User: What surface of the chaperone NapD from Campylobacter peloridis does this nanobody cover?

Target: MNLSSVLILTTEEKIEKLKEQIQKVPCCTIELVQDEKIIVVIESKNLNDELKAYKQLEQLDGVVSINMVFSYQDLDEEREKILKANLEINSFDEKLNNNDLEYYGNIYRKY

Starting nanobody: EVQLVESGGGVVQPGGSLRLSCVASRIDYRPYLMAWYRQTPGNQRDWLATILGRGSTAYADSVKGRFTVSRDNAKNTVYLQMNSLRPEDTALYYCRDNILDYWGQGTLVTVSS

This is the structural model for those sequences.
């Protein structure tokens, strides 16, 4: 099982229709809408489904930018460690606009 | 600004049960990866349990079999059912959104004779 989240930036004009379209994308759940920012969680069985969901989100009308905030691969083997430790060190609002999907795994950062 | 609010804490005798609730206060905030922690004075916050939006769960060894985390997505609420409580379970209990790093203010549980 894979778990990731993305930050989508949009515009005031497009946000309401974009929210409706995001809800139709498989594996995707909206966690937060604030101003013109949408946090979407992707929970999928495998990498292929995760990439399909990300690509579908990226192509929606109204997406100004999309950035992956975190990504976890293969949660079933190290569930407690991954679910507990993962997000204490990442800030989604400080990450660059990076549409590179090559990184999948535990995210560890030292402060 | 988003807020998480814990409730359900109180005083209970050893062997008793309590159910804690954590409610997200905004319609446009639906936390996906929620966890429970507890803290005693002078110590770090200890992780207890985690629940994903689709219901998958994980538990710390110290509470397995006694505590159950659950959620009601229609109510935007996560629960911690605590059974067979012991004096060492006395603590301030927090819920946390582990994706956005938002914490509630905590609810106090006291287990004493």
């Amino acid at each position: 099982m894979n778990l990731s989240s993305v930050l989508i930036l949009t515009t005031e004009e497009k946000i309401e229709k974009l929210k409706e379209q995001i809800q139709k994308v498989p594996c995707c759940t909206i966690e937060l809408v604030q101003d013109e920012k949408i946090i979407v969680v992707i929970e999928s069985k495998n990498l292929n489904d995760e990439l399909k969901a990300y690509k579908q989100l990226e192509q929606l009308d109204g997406v100004v930018s999309i950035n992956m905030v975190f990504s976890y691969q293969d949660l079933d083997e190290e569930r407690e460690k991954i679910l507990k430790a993962n997000l204490e060190i990442n800030s989604f609002d400080e990450k660059l606009n990076n549409n590179d999907l090559e990184y999948y795994g535990n995210i560890y950062r030292k402060y | 600004e988003v807020q998480l609010v814990e409730s359900g804490g109180g005083v209970v005798q050893p062997g008793g049960s309590l159910r804690l609730s954590c409610v997200a206060s905004r319609i446009d905030y639906r936390p996906y990866l929620m966890a429970w922690y507890r803290q005693t004075p002078g110590n770090q916050r200890d992780w207890l349990a985690t629940i994903l939006g689709r219901g998958s769960t994980a538990y710390a060894d110290s509470v397995k079999g006694r505590f159950t985390v659950s959620r009601d997505n229609a109510k935007n609420t996560v629960y911690l059912q605590m059974n067979s409580l012991r004096p060492e379970d006395t603590a301030l209990y927090y819920c946390r959104d582990n994706i956005l790093d938002y914490w509630g203010q905590g609810t106090l549980v006291t287990v004493s004779s």

Reply: It covers a sheet of strands, including the edge around the target's Glu31 to Val33, and a helical stretch bearing Arg79 and Leu83. Every structure and binding outcome here is computed, not measured. Numbering is sequential along each chain, without an antibody scheme. Each round is compared with the reference, the best design so far.

User: The first round is R30Y/T50D/A58S/L100R. Binder Arg30 pairs backbones with target Glu31, Thr50 and Ala58 rest on target Leu83, and Leu100 meets target Glu31, Leu32 and Phe92. Is this worth synthesizing for tighter binding?

Reply: No, it is predicted to bind far worse, with no reliable pose. Charges at two hydrophobic contacts may be costly, but the four changes cannot be separated.

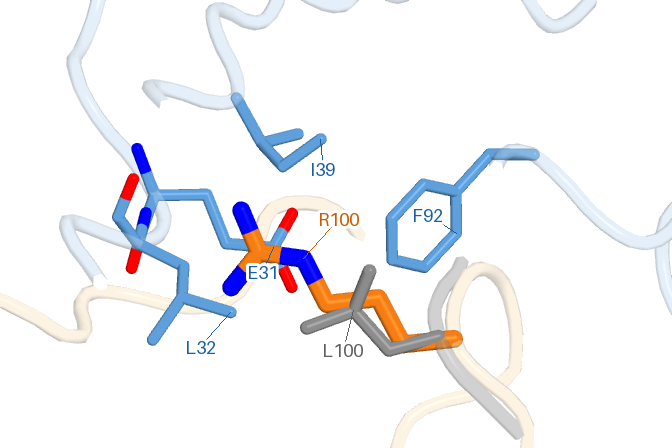
L100R overlaid on the reference pose near Glu31, Leu32 and Phe92, with the old side chain gray, the new one orange and target residues blue. Each close-up shows one of several predicted models, with close polar atoms joined by dashes; the text counts only contacts that most of the models share.

User: Asn98 in CDR3 only grazes target Leu83 and Leu87. Say whether N98L raises binding.

Reply: It doesn't; predicted binding falls sharply, and the pose becomes uncertain. The contacts don't explain why, since leucine would seem to suit those neighbours.

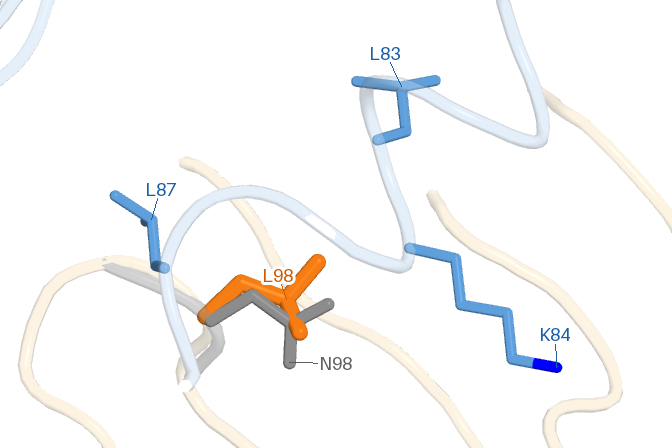
N98L overlaid on the reference pose near target Leu83, Lys84 and Leu87.

User: Arg54 in CDR2 touches target Cys27 and holds target Glu43 by a salt bridge and a hydrogen bond to its backbone. Can R54G be regarded as beneficial?

Reply: No, it is predicted to be inconsequential, so the reference stays. Glycine merely brushes Glu43, and binder Arg26 loses its hydrogen bond to target Gln34. The salt bridge seems dispensable, perhaps because water competes for it.

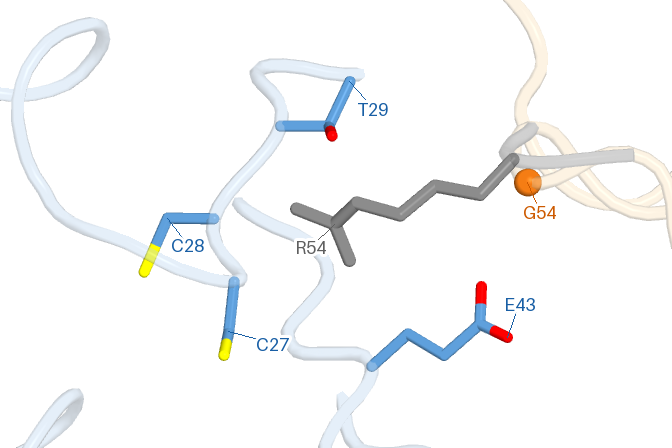
R54G beside target Cys27, Thr29 and Glu43.

User: Tyr32 in CDR1 lies against target Leu3, Thr29, Val41 and Glu43, hydrogen bonding to the last. Does Y32E lose or gain affinity?

Reply: It loses much of its predicted affinity and finds no dependable pose. A carboxylate here is probably repelled by target Glu31 and Glu43.

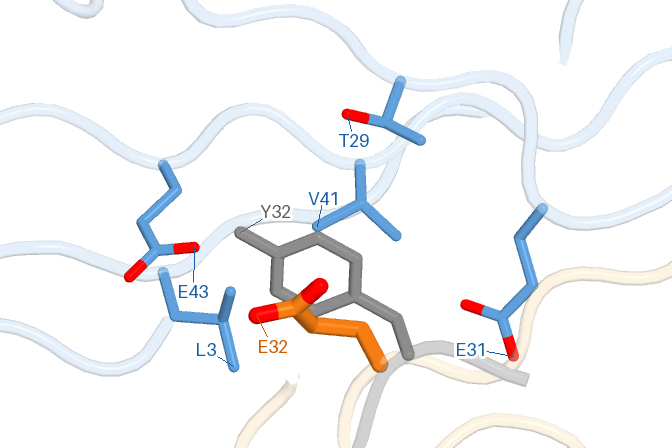
Y32E among target Leu3, Glu31, Val41 and Glu43.

User: How does Y29F/L52F/R54G/N98F affect recognition? Binder Tyr29 contacts target Leu32, and Leu52 contacts target Met1 and Leu83; binder Arg54 and Asn98 sit as before.

Reply: Predicted recognition suffers badly, with no settled pose. R54G is neutral alone, so suspicion falls on the phenylalanines or the combination, without singling out one change.

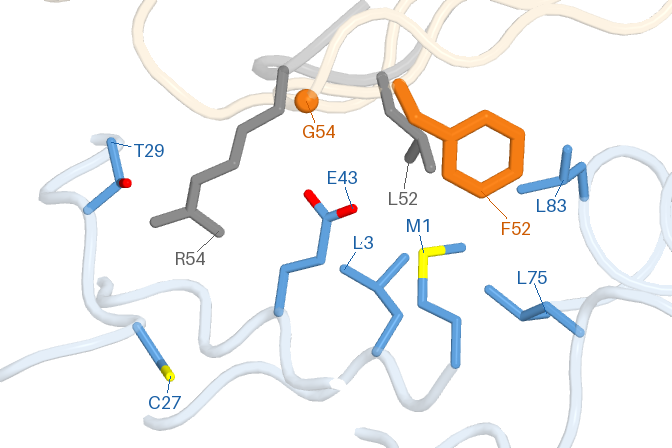
L52F and R54G overlaid on the reference pose near target Met1, Glu43 and Leu83.

User: Ser56 in CDR2 hydrogen bonds to target Arg79. Explain whether S56W gains or loses affinity.

Reply: Neither; computed affinity is about the same, and the reference stands. Tryptophan lies against target Arg79 and Leu83, while binder Leu33 and Arg96 reach target Leu87 and Asn86, respectively. Binder Ser56 and Thr57 both give up hydrogen bonds to Arg79, which may cancel the added packing.

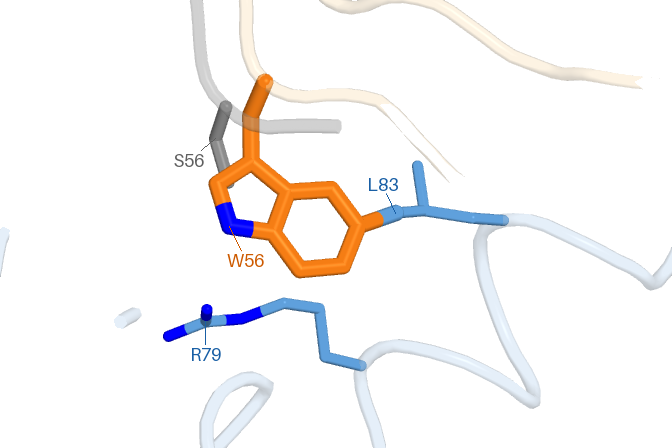
S56W beside target Arg79 and Leu83.

User: Back at binder Tyr32, which covers target Leu3, Thr29, Val41 and Glu43, is Y32S worth making?

Reply: No, it is expected to bind far worse, and no trustworthy pose emerges. Serine may be too short to reach that patch.

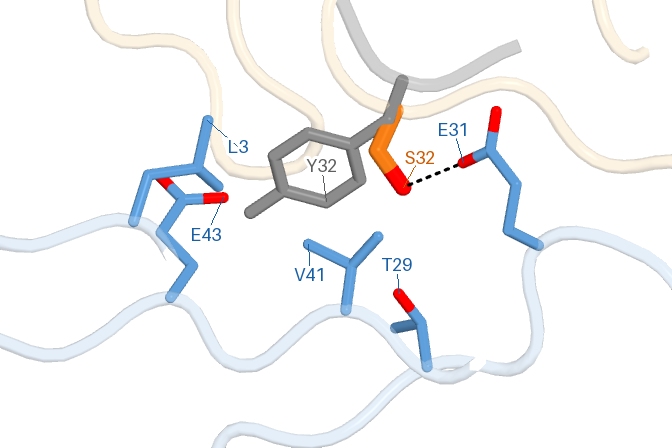
Y32S among target Leu3, Thr29, Val41 and Glu43.

User: Say whether Y29G/L33K/T57I/I99K raises binding. Binder Tyr29 rests on target Leu32, and Leu33 skims target Leu3, Leu83 and Leu87. Binder Thr57's backbone bonds to target Arg79, and Ile99 touches target Glu31 and Phe70.

Reply: It doesn't; modelled binding drops steeply, leaving the pose unresolved. Removing a ring and putting two lysines near nonpolar surface could each contribute.

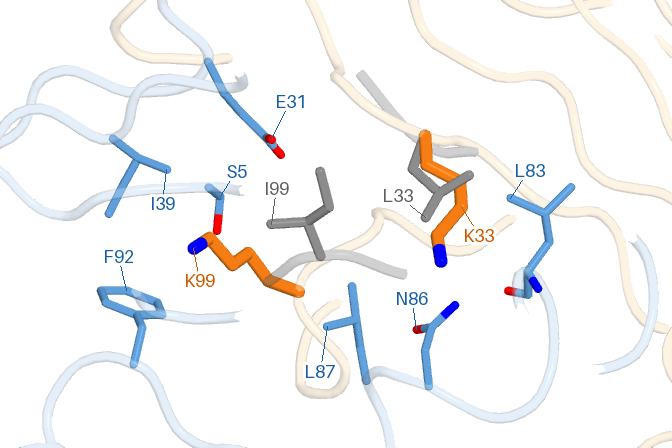
I99K and L33K overlaid on the reference pose near target Glu31, Leu83, Leu87 and Phe92.

User: Binder Asp28 and Arg30 pair backbones with target Val33 and Glu31, respectively. Binder Leu52 touches target Met1 and Leu83, and Ala58 also touches Leu83. Is D28H/R30W/L52M/A58E beneficial?

Reply: Yes, it is predicted to be beneficial and becomes the reference. Binder His28 and Trp30 keep the backbone pairing and add packing on target Val33 and Ile30. Binder Met52 meets target Leu3 and Glu43, while Glu58 forms a salt bridge with target Arg79.

Binder Arg26 trades its bond to target Val33 for contact with target Leu32, and binder Thr57 releases Arg79. Fuller coverage of the strand edge and complementary charge plausibly help, though no single change can take the credit.

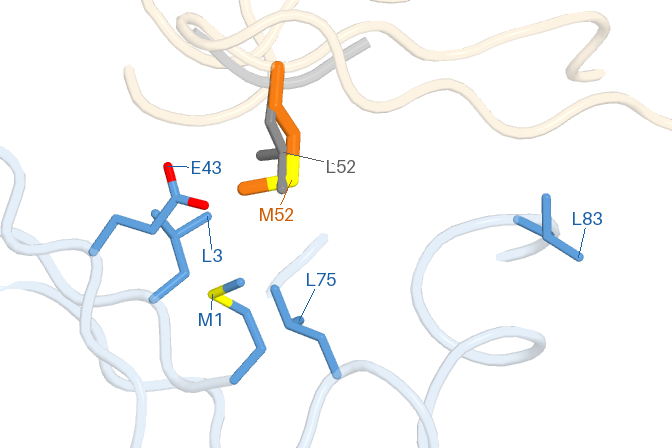
L52M near target Met1, Leu3, Glu43 and Leu83.

User: In this reference, binder Asn98 only just reaches target Leu87. Does N98L lose or gain affinity here?

Reply: It gains predicted affinity and is carried forward. The pose shifts: binder Leu98 settles on target Leu83, Leu33 reaches target Phe70, and Ile99 reaches target Leu3. The same change fares far worse in the starting design, so this hydrophobic packing apparently depends on the previous round's changes.

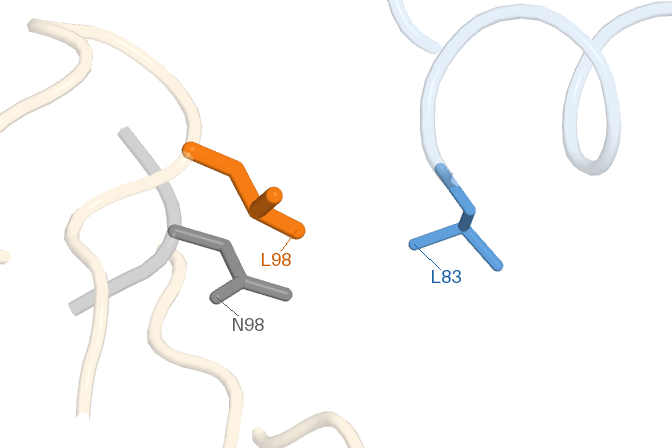
N98L beside target Leu83.

User: Tyr102 in CDR3 has only glancing contact with target Leu32. What does Y102D do to recognition?

Reply: Recognition is predicted to suffer, so tyrosine stays. Aspartate makes no lasting contact, and the pose moves. Binder Arg26, Ile99 and Leu100 lose packing on target Leu32, Leu3 and Glu31, respectively. The ring may help by bracing the loops.

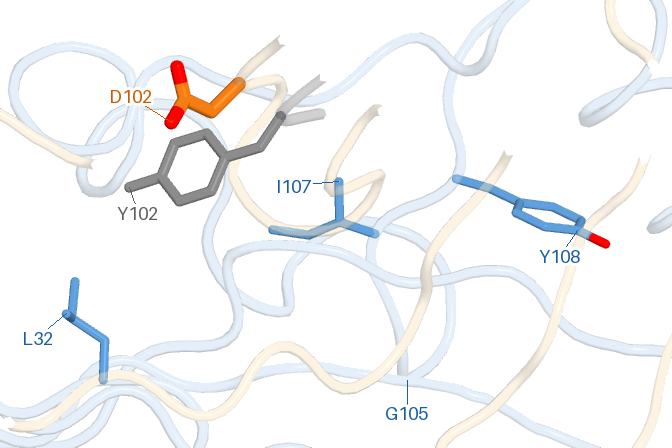
Y102D near target Leu32, Ile107 and Tyr108.

User: Binder Ile99 now nestles among target Leu3, Glu31, Val41 and Phe70. Explain whether I99K alone gains or loses affinity.

Reply: It loses heavily in the prediction, with no credible pose. Burying a charge in this mostly hydrophobic site probably costs more than Glu31 can repay.

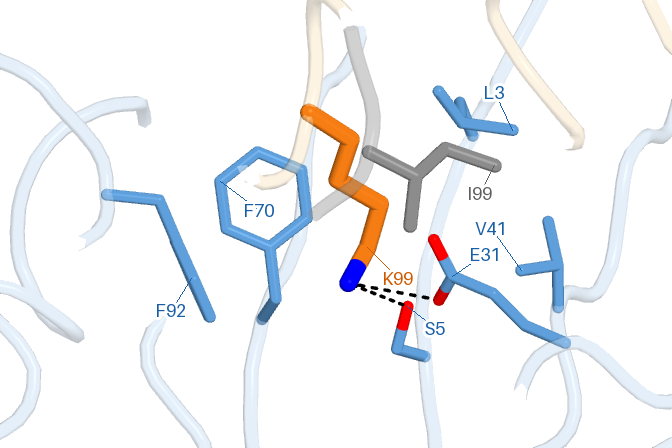
I99K among target Leu3, Glu31, Val41 and Phe70.

User: Binder Tyr32 retains its earlier contacts, including the hydrogen bond to target Glu43, and its backbone now bonds to target Glu31. Is Y32F worth synthesizing?

Reply: No, it is predicted to bind worse, so the reference holds. The ring's packing and the backbone bond survive, but the Glu43 hydrogen bond goes, the pose shifts, and binder Leu33 leaves target Phe70. A wholly nonpolar side chain may sit poorly beside two glutamates.

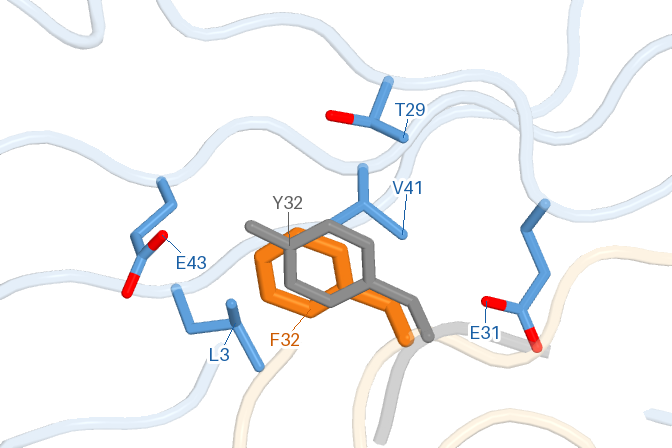
Y32F among target Leu3, Glu31, Val41 and Glu43.

User: Tyr29 in CDR1 still leans on target Leu32. Say whether Y29L raises binding.

Reply: It doesn't; expected binding falls a long way, and the pose is undetermined. Hydrophobicity alone seems insufficient. Tyrosine's shape or hydroxyl may support the loop along the strand edge.

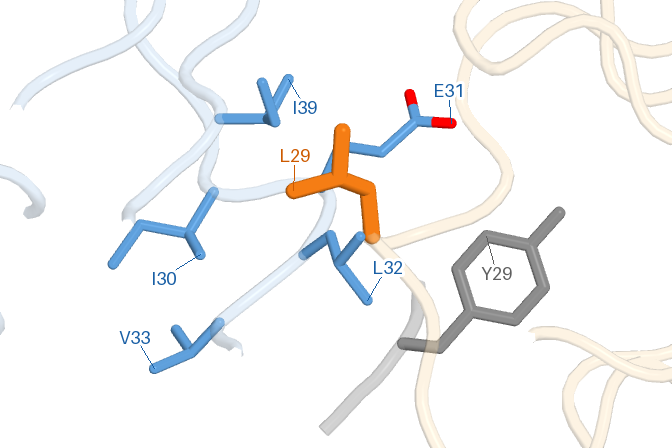
Y29L overlaid on the reference pose near target Glu31, Leu32 and Val33.

User: Can Y32N be regarded as beneficial? It replaces the binder tyrosine that spans target Leu3, Thr29, Val41 and Glu43.

Reply: Yes, it is computed to be beneficial and becomes the reference. Asparagine keeps only the Val41 contact and the backbone bond to target Glu31. Binder Arg54's backbone now bonds to target Glu43, Glu58 bonds to target Tyr72, and Trp103 meets target Ala85, though binder Ile99 stops packing against Glu31.

A compact, neutral amide may suit the acidic surroundings and let neighbours settle. Serine is tried only in the starting design, so that comparison is imperfect.

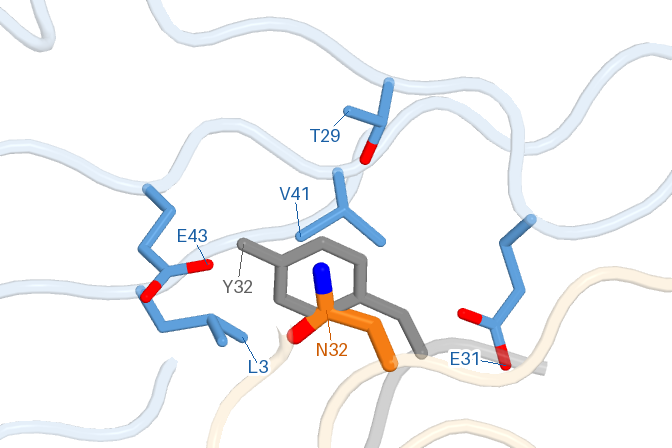
Y32N among target Leu3, Glu31, Val41 and Glu43.

User: Binder Ser56 now lightly brushes target Met1. Does S56L lose or gain affinity?

Reply: Neither, by prediction, so serine stays. Leucine does rest against Met1, but as with tryptophan, extra packing at this position seems to add little.

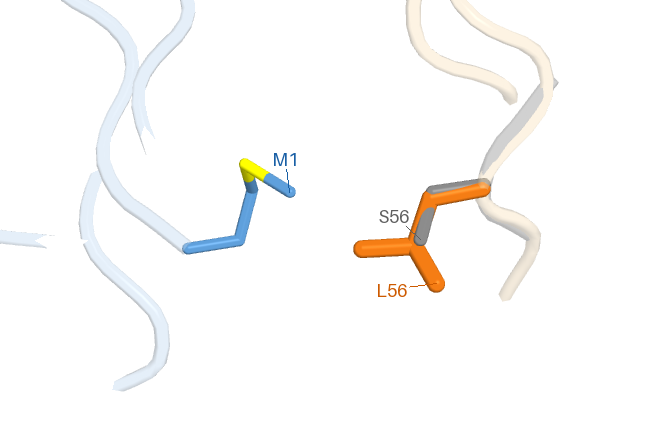
S56L beside target Met1.

User: Which design is best overall?

Reply: The one carrying D28H/R30W/Y32N/L52M/A58E/N98L. It is predicted to bind far better than the start, with a confidently modelled interface.

Final nanobody: EVQLVESGGGVVQPGGSLRLSCVASRIHYWPNLMAWYRQTPGNQRDWLATIMGRGSTEYADSVKGRFTVSRDNAKNTVYLQMNSLRPEDTALYYCRDLILDYWGQGTLVTVSS

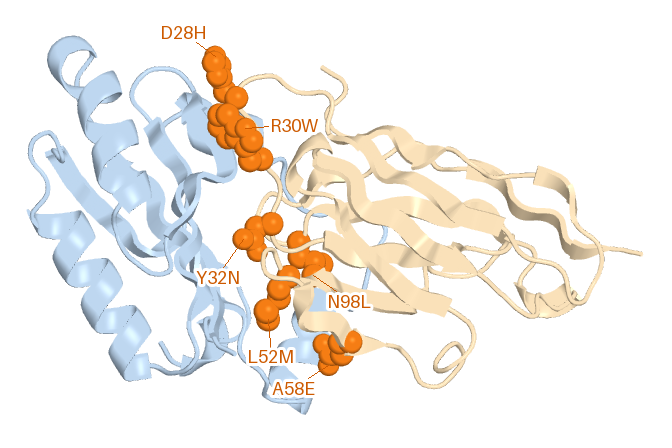
The final complex, with the target pale blue, the binder pale orange and side chains that differ from the start as orange spheres.

User: What does this target want from a binder?

Reply: The predictions favor a CDR1 that pairs backbones with target Glu31 and Val33, with Tyr29 against target Leu32 and a neutral polar residue at binder position 32, best of all asparagine. They favor a hydrophobic CDR3: Ile99 on target Leu3, Val41 and Phe70, Leu100 on target Leu32 and Phe92, and Leu98 on target Leu83. Binder Tyr102, which ends up hydrogen bonded to target Asp93, is also preferred.

Binder His28, Trp30, Met52 and Glu58 are favored as a group, adding packing and a salt bridge to target Arg79, and Leu98 helps only in their company. Binder positions 54 and 56 look tolerant. The predictions argue against lysine at binder position 99, aspartate at 102, leucine at 29, and glutamate, serine or phenylalanine at 32.